A tryptophan directly before the first active-site cysteine is the landmark of this binding site on an Actinomycetes thioredoxin, a small redox protein. Around it lie several charged side chains and a hydrophobic loop with accessible backbone groups. The binder is a helical miniprotein of 78 residues.

Target sequence: MSNARDVTAETFDTEVLQSSKPVVVDFWADWCRPCLAFAPILDQLASDHSDKINLVKVDTEAEPQLAAKYGIMALPTLKVFVNGEVVNSLSGLRSKAALETELAGILS

Starting binder: SSESSSEDEDLAALLMLLNENHERFPEKFAKKLKKLIKRAKEGGDEDAIREVKIMLRTFANSDPEFREFFKRVLALLG

Predicted complex (target, then binder):
């Protein structure tokens, strides 16, 4: 079960750009089988690091203009925001351990 | 000459390939992709074309069963 909050074009500024914590944004779609496999991995990451990051998700079917704005080329793609700026862009399914290595700068 | 006519020919070819191979991929993927192709053909909808490319790249990059099929389709879109 995904616990990540759904974010739309209308809530993106508040939930992502104005967040005081780093925000990991999961761009996904229901036709994307690796996206579905990634959701529980991301939920575990956010649970283990809840004092450090927020996790949200963007349904690219519902929000095609957000996907275009942030240059989404393939799914799943994570965009990591700090102080309103993209600081990481990670494309593809990967393990929690790989994510912890890649995101060490915001998790430690 | 017309570059939008060239895109229409590529999209028509893509739709034909999908219809001939519809059993090779998940139903949600096929349904969504066909809908986007029809939108793109009707009005040159750049958002629809962009979404088609995302779908094809996603499967070509991550699903070996469909990789070569979707690489061919991406090449048809230019």
């Amino acid at each position: 079960m995904s616990n990540a909050r759904d974010v739309t074009a209308e809530t993106f500024d508040t939930e992502v750009l104005q967040s005081s914590k780093p925000v990991v944004v999961d761009f996904w779609a229901d036709w994307c089988r690796p996206c579905l496999a990634f959701a529980p991995i991301l939920d575990q990451l956010a649970s283990d690091h809840s004092d450090k990051i927020n996790l949200v998700k963007v349904d690219t079917e519902a929000e095609p203009q957000l996907a275009a704005k942030y240059g989404i080329m393939a799914l799943p793609t994570l965009k990591v925001f700090v102080n309103g700026e993209v600081v990481n862009s990670l494309s593809g399914l990967r393990s929690k351990a790989a994510l912890e290595t890649e995101l060490a700068g915001i998790l430690s | 000459s017309s570059e939008s006519s060239s895109e229409d020919e590529d999209l028509a070819a893509l739709l034909m390939l999908l219809n001939e191979n519809h059993e090779r991929f998940p139903e949600k993927f096929a349904k969504k992709l066909k809908k986007l192709i029809k939108r793109a053909k009707e009005g040159g909808d750049e958002d629809a074309i962009r979404e088609v490319k995302i779908m094809l790249r996603t499967f070509a990059n991550s699903d070996p069963e469909f990789r070569e099929f979707f690489k061919r389709v991406l090449a048809l879109l230019g």

All structures and binding outcomes here are computational estimates, with no experimental measurement behind them.

At the start, the binder's second helix sets Lys28 and Phe29 against target Trp31, with Lys28 also forming a salt bridge to target Asp30. From the third helix, Ile54 lies between that tryptophan and the target's Ile72–Leu75 loop, while Arg57 and Thr58 hydrogen-bond to the loop's backbone. Each round mutates the current lead, initially this design, and is judged against it.

The first round, T58P + F59L, scores far below the start and yields no reliable pose. Binder Thr58 contacted target Trp31 and hydrogen-bonded to the Leu75 backbone, whereas Phe59 had no steady partner. Proline lacks a hydroxyl and disrupts helices, which makes it the likelier cause.

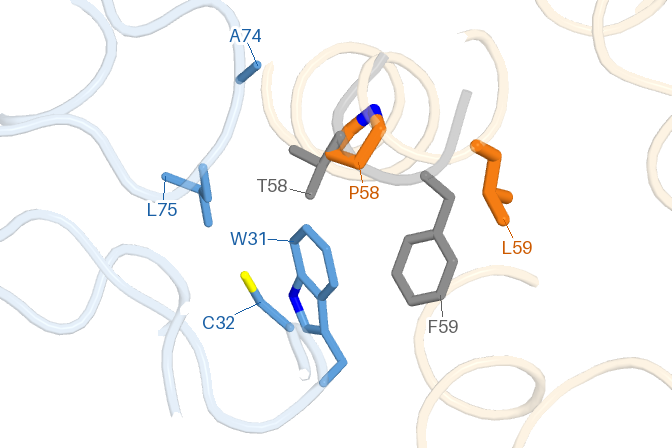
T58P + F59L laid onto the earlier pose near target Trp31 and Leu75, with old side chains gray, new ones orange and target residues blue. These views use one predicted model apiece and draw its polar contacts as dashes; the discussion ignores those that don't recur across predictions.

With R50W + R57Q + F59D + S62D, predicted binding is much weaker, and the placement is again uncertain. Binder Arg50 had rested on target Ala68, and Arg57 had bonded to the Met73 backbone. Glutamine may be too short to keep that bond.

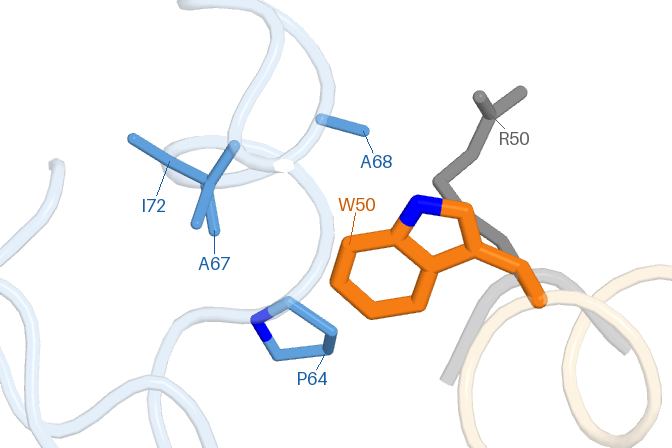
R50W beside target Pro64, Ala67, Ala68 and Ile72.

Predicted affinity also decreases sharply for R50Q + R57K, which finds no dependable pose. Lysine keeps the charge at binder position 57, so the shape of arginine's guanidinium may matter, although losing Arg50's contact with target Ala68 could also contribute.

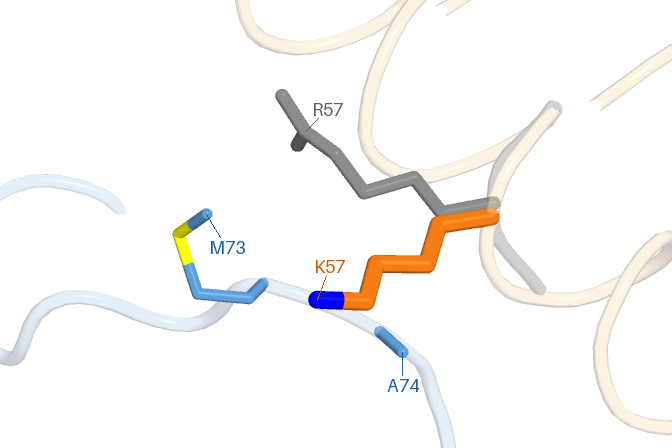
R57K beside target Met73 and Ala74.

In round four, D47M + R50F + S62E scores above the start and becomes the current lead. Binder Met47 covers target Pro64 and Gln65, where aspartate only grazed Gln65, and Phe50 extends from target Ala68 to Ala67. Glu62 gains target Pro34, while Ile54 loses target Met73. Nonpolar side chains plausibly suit this proline- and alanine-rich patch, though the credit cannot be divided.

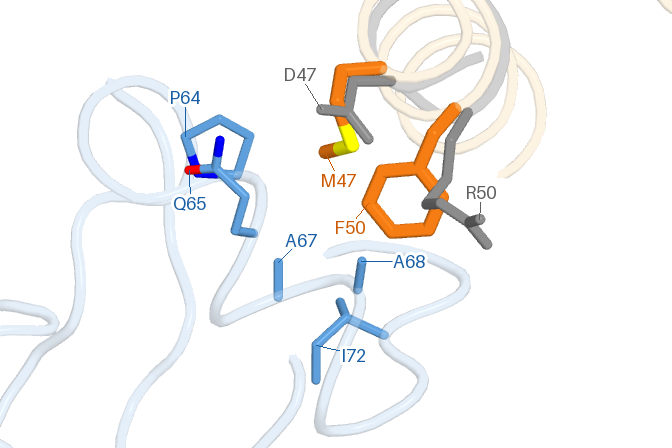
R50F and D47M with target Pro64, Gln65, Ala67 and Ala68.

P26G + K32H + M55F + R57Q is expected to be a far weaker binder. Gly26 gives up target Arg33, His32 loses lysine's salt bridge to target Glu61, and Gln57 meets target Ala74 instead of bonding to Met73. Phe55 stays on target Trp31, but binder Ile54 leaves target Ile72, and binder Glu51 approaches the like-charged Glu61.

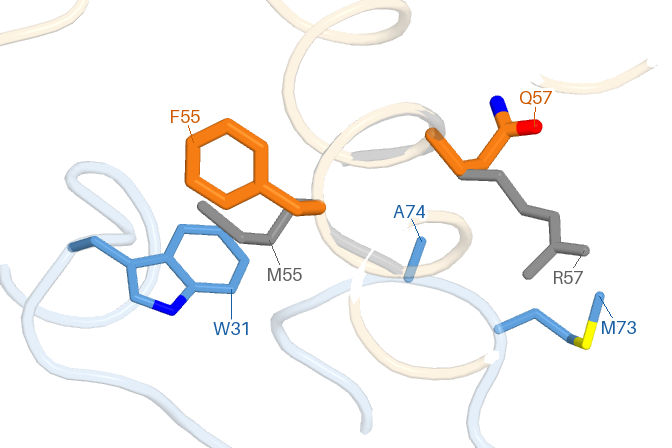
R57Q and M55F with target Trp31, Met73 and Ala74.

Predicted binding is weaker for P26L + M47F + E51S + R57A. Phe47 adds target Ala68, but Leu26 loses target Arg33, Ser51 scarcely reaches target Pro64, and Ala57 forfeits the Met73 backbone bond. Binder Phe59 replaces Phe29 against target Trp31. The losses apparently outweigh the gains.

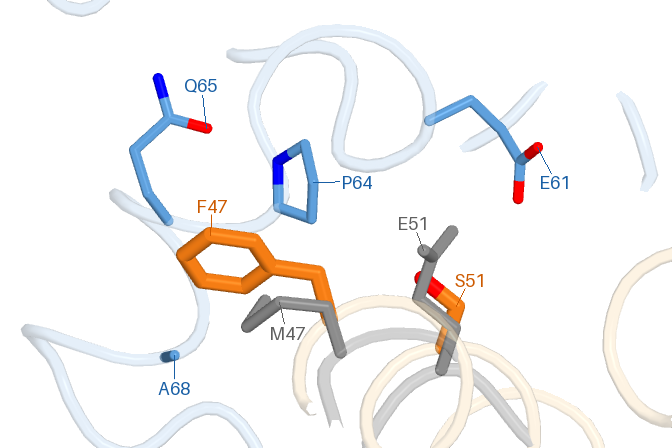
M47F and E51S with target Glu61, Pro64, Gln65 and Ala68.

The seventh round, I54Y + M55V + R57I, falls far below the current lead, without a credible pose. Tyrosine may be too large for Ile54's place between target Trp31 and the loop. Valine shortens another contact with the tryptophan, and isoleucine has no side-chain donor for target Met73.

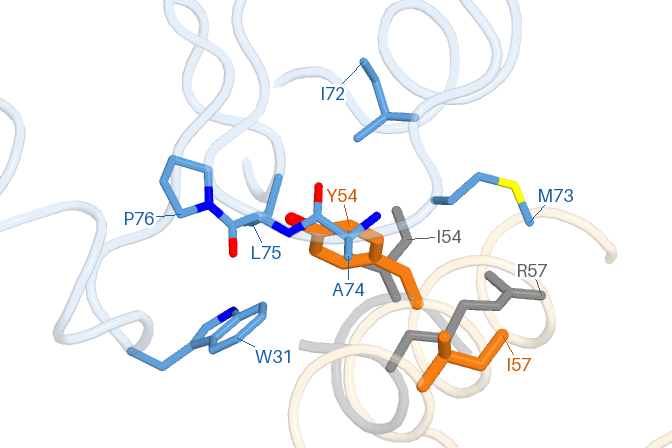
I54Y and R57I laid onto the earlier pose, near target Trp31 and Ile72 to Pro76.

K32Q + I54M increases predicted affinity and is carried forward. Binder Gln32 stays against target Trp31 and Glu61 without lysine's salt bridge. Met54 keeps target Ile72 and Leu75 but releases Trp31 and Ala74, while Met47 gains target Ala68. Flexible methionine may let the helix settle better, but the contacts do not clearly explain the gain.

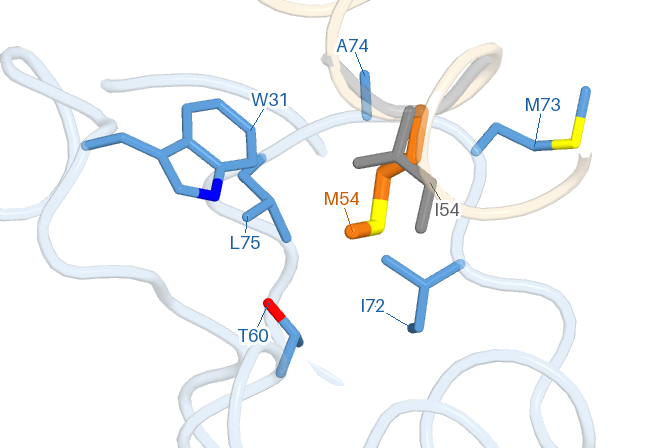
I54M among target Trp31, Ile72 and Leu75.

For P26W + F50R + K53I + M55Y, predicted binding is much weaker and no placement can be trusted. The mutations return a charge to the spot facing target Ala67 and Ala68, and add bulk where the binder met target Arg33 and Trp31. Any of these could be responsible; binder Lys53 had only brushed target Met73.

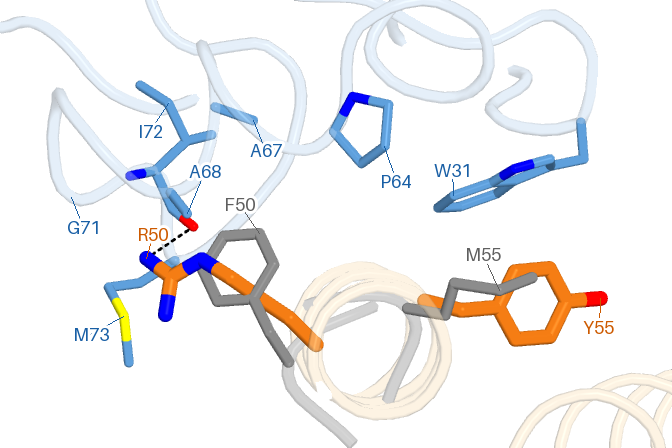
F50R and M55Y with target Trp31, Ala67 and Ala68.

Round ten, K28L + E51R + E62I, scores far below the current lead and docks differently. Leu28 loses lysine's contacts with target Trp31 and Asp30, including the salt bridge, and Ile62 leaves target Pro34. Arg51 bonds to the target's Met73 backbone, away from Pro64, so this pose says little about arginine in the original arrangement.

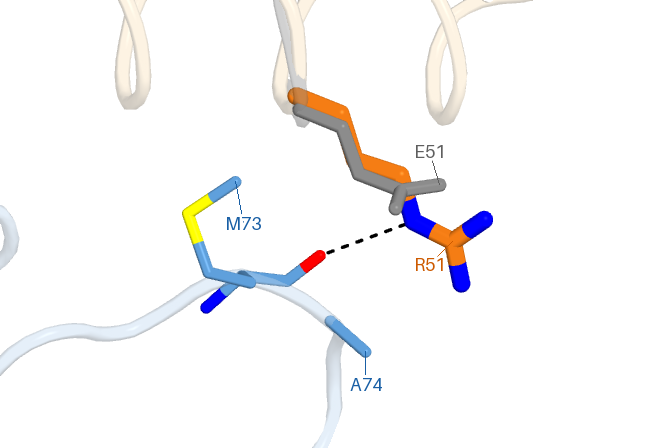
E51R near target Met73 and Ala74, with the old binder laid onto the new pose.

Predicted affinity decreases steeply with R24E + E51D + R57I, and the pose is unresolved. Binder Arg24 had no steady partner, but aspartate shortens the side chain facing target Pro64, and isoleucine cannot reproduce arginine's bond to target Met73.

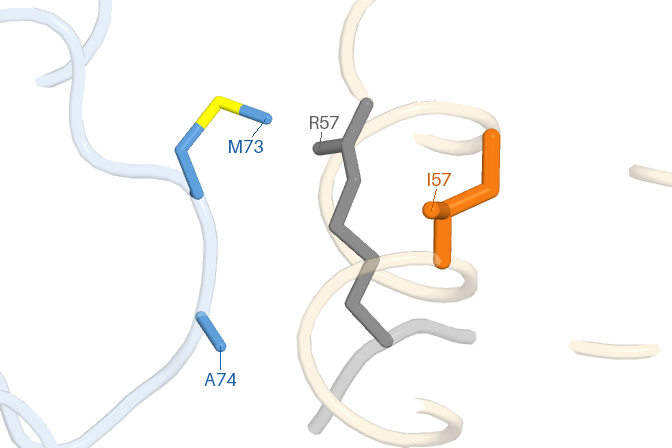
R57I laid onto the earlier pose, beside target Met73 and Ala74.

F29W + K53L is likewise expected to bind far more weakly. Binder Trp29 still meets target Trp31, and Leu53, like lysine, only skims target Met73. However, binder Lys28 and Gln32 lose Trp31, and Pro26 loses target Arg33, suggesting that the second helix has shifted.

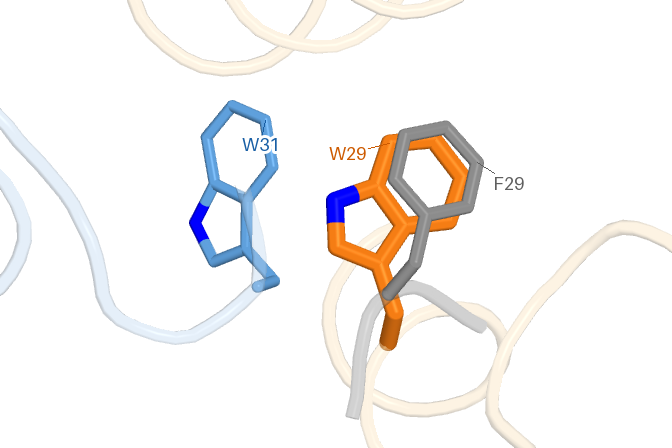
F29W against target Trp31, with the old binder laid onto the new pose.

Q32N + R57I + E62W scores below the current lead. Asn32 hydrogen-bonds to target Glu61 but leaves Trp31, and Trp62 spans target Arg33 and Pro34. Ile57 touches target Met73 without bonding to its backbone, a loss that the new contacts seem not to repay.

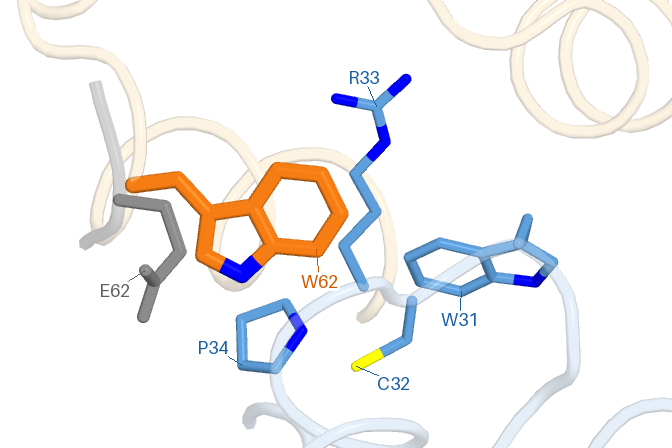
E62W beside target Arg33 and Pro34.

Predicted binding is stronger with P26D + F29W + E51R + A75E, which becomes the current lead. Arg51 keeps target Pro64 and forms a salt bridge with target Glu61, to which binder Gln32 now hydrogen-bonds. Asp26 and Trp29 retain target Arg33 and Trp31 respectively, Glu75 has no steady partner, and Lys28 loses its salt bridge. Replacing an acid with a base near Glu61 probably helps. F29W and E51R each appeared in a losing round, so their value seems to depend on the accompanying mutations.

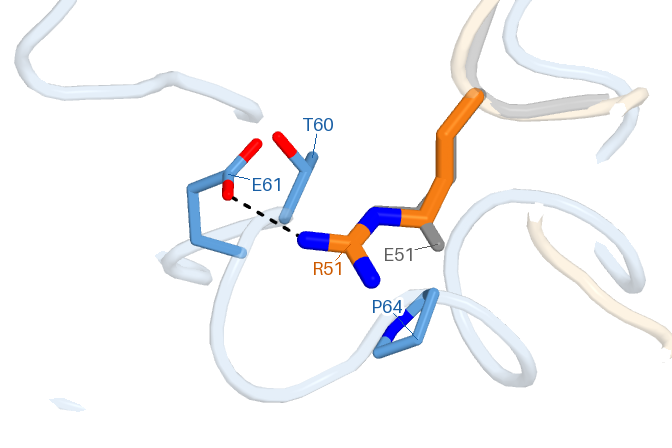
E51R with target Thr60, Glu61 and Pro64.

In round fifteen, S4P + D10A + V73I increases predicted affinity and is adopted. None of these binder positions steadily touches the target before or after, so contacts offer no explanation. An effect on the binder's own fold is possible.

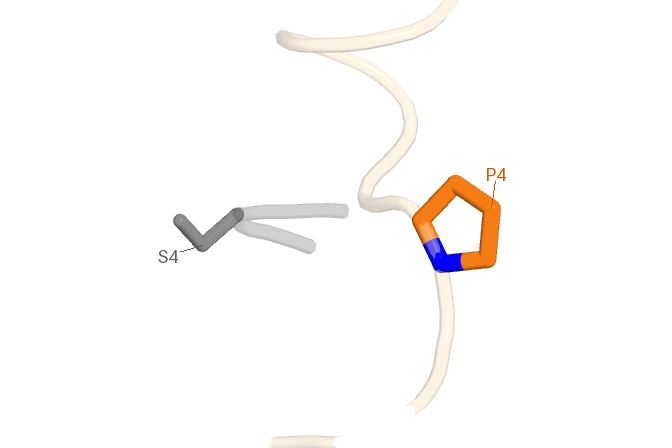
S4P with the old binder laid onto the new pose, and no target residue close enough to draw.

M47Q + M55Q + T58R scores far below the current lead, in another pose. Gln47 moves from target Pro64 and Gln65 to Trp31 and the Leu75 backbone, both formerly held by binder Thr58. Gln55 trades target Trp31 for Met73, which Arg58 hardly reaches. Losing both methionines and the threonine probably undoes the original fit.

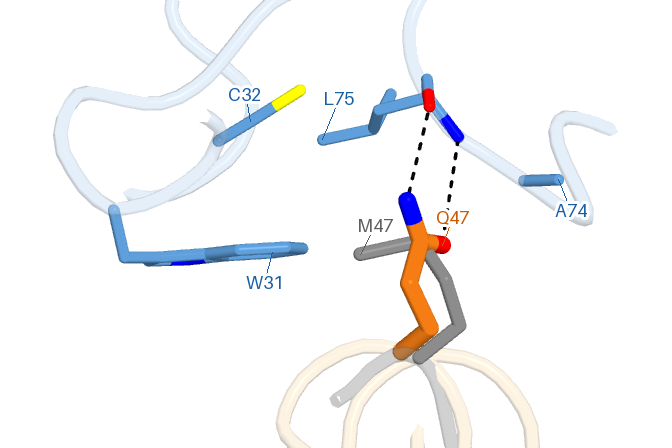
M47Q near target Trp31 and Leu75, with the old binder laid onto the new pose.

With M54H + R57V + N61I, predicted binding is far weaker and no convincing pose emerges. Histidine brings polarity to Met54's place against target Ile72 and Leu75, and valine removes the side chain that bonded to target Met73. Binder Asn61 had only marginal contact with target Ala74.

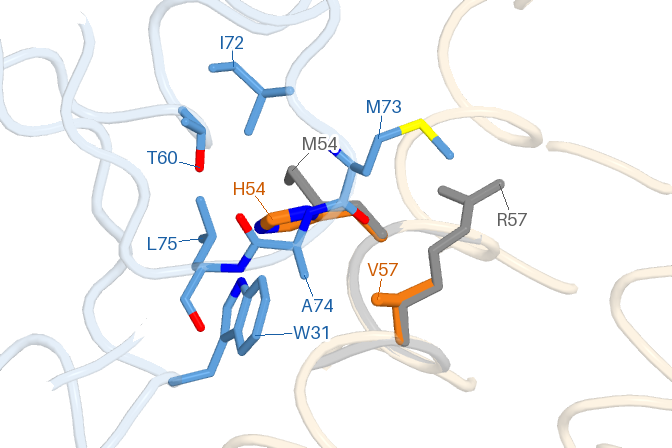
M54H and R57V laid onto the earlier pose, near target Ile72, Met73 and Leu75.

The best design overall comes from round fifteen and also carries the mutations of rounds four, eight and fourteen. It scores far above the start, and its interface is predicted with confidence.

Final binder: SSEPSSEDEALAALLMLLNENHERFDEKWAKQLKKLIKRAKEGGDEMAIFRVKMMLRTFANEDPEFREFFKRILELLG

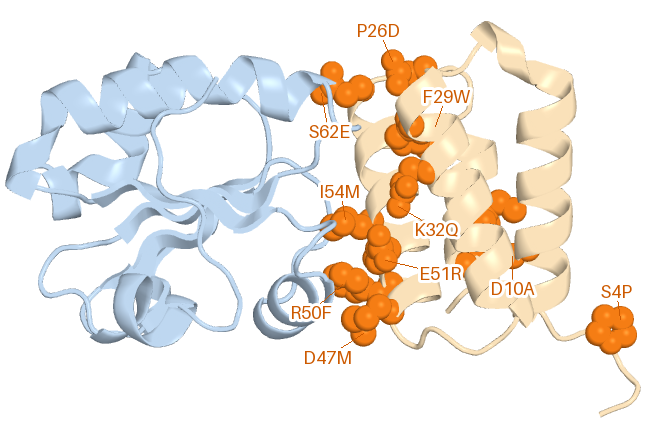
The final complex, with the target pale blue, the binder pale orange and side chains that differ from the start as orange spheres.

For this target, the predictions favor a binder that surrounds Trp31 while holding the neighboring loop by its backbone. Binder Lys28, Trp29, Gln32, Met55 and Thr58 supply aromatic and aliphatic surface for the tryptophan, and Arg57 and Thr58 hydrogen-bond to target Met73 and Leu75. Nonpolar side chains are preferred at binder positions 47 and 50, over the target's Pro64–Ala68 patch, and at 54, against target Ile72 and Leu75. Target Glu61 is well served by a positive charge at binder position 51 and a hydrogen-bonding amide at 32, while binder Glu62 covers target Pro34 at the edge.

The predictions argue against replacing binder Arg57 or Thr58, placing tyrosine or histidine at 54, or exchanging the methionines at 47 and 55 for polar residues. Every variant lacking Arg57 scores below its lead, even the one with lysine. Because no mutation was tested alone, these preferences are inferences from combinations.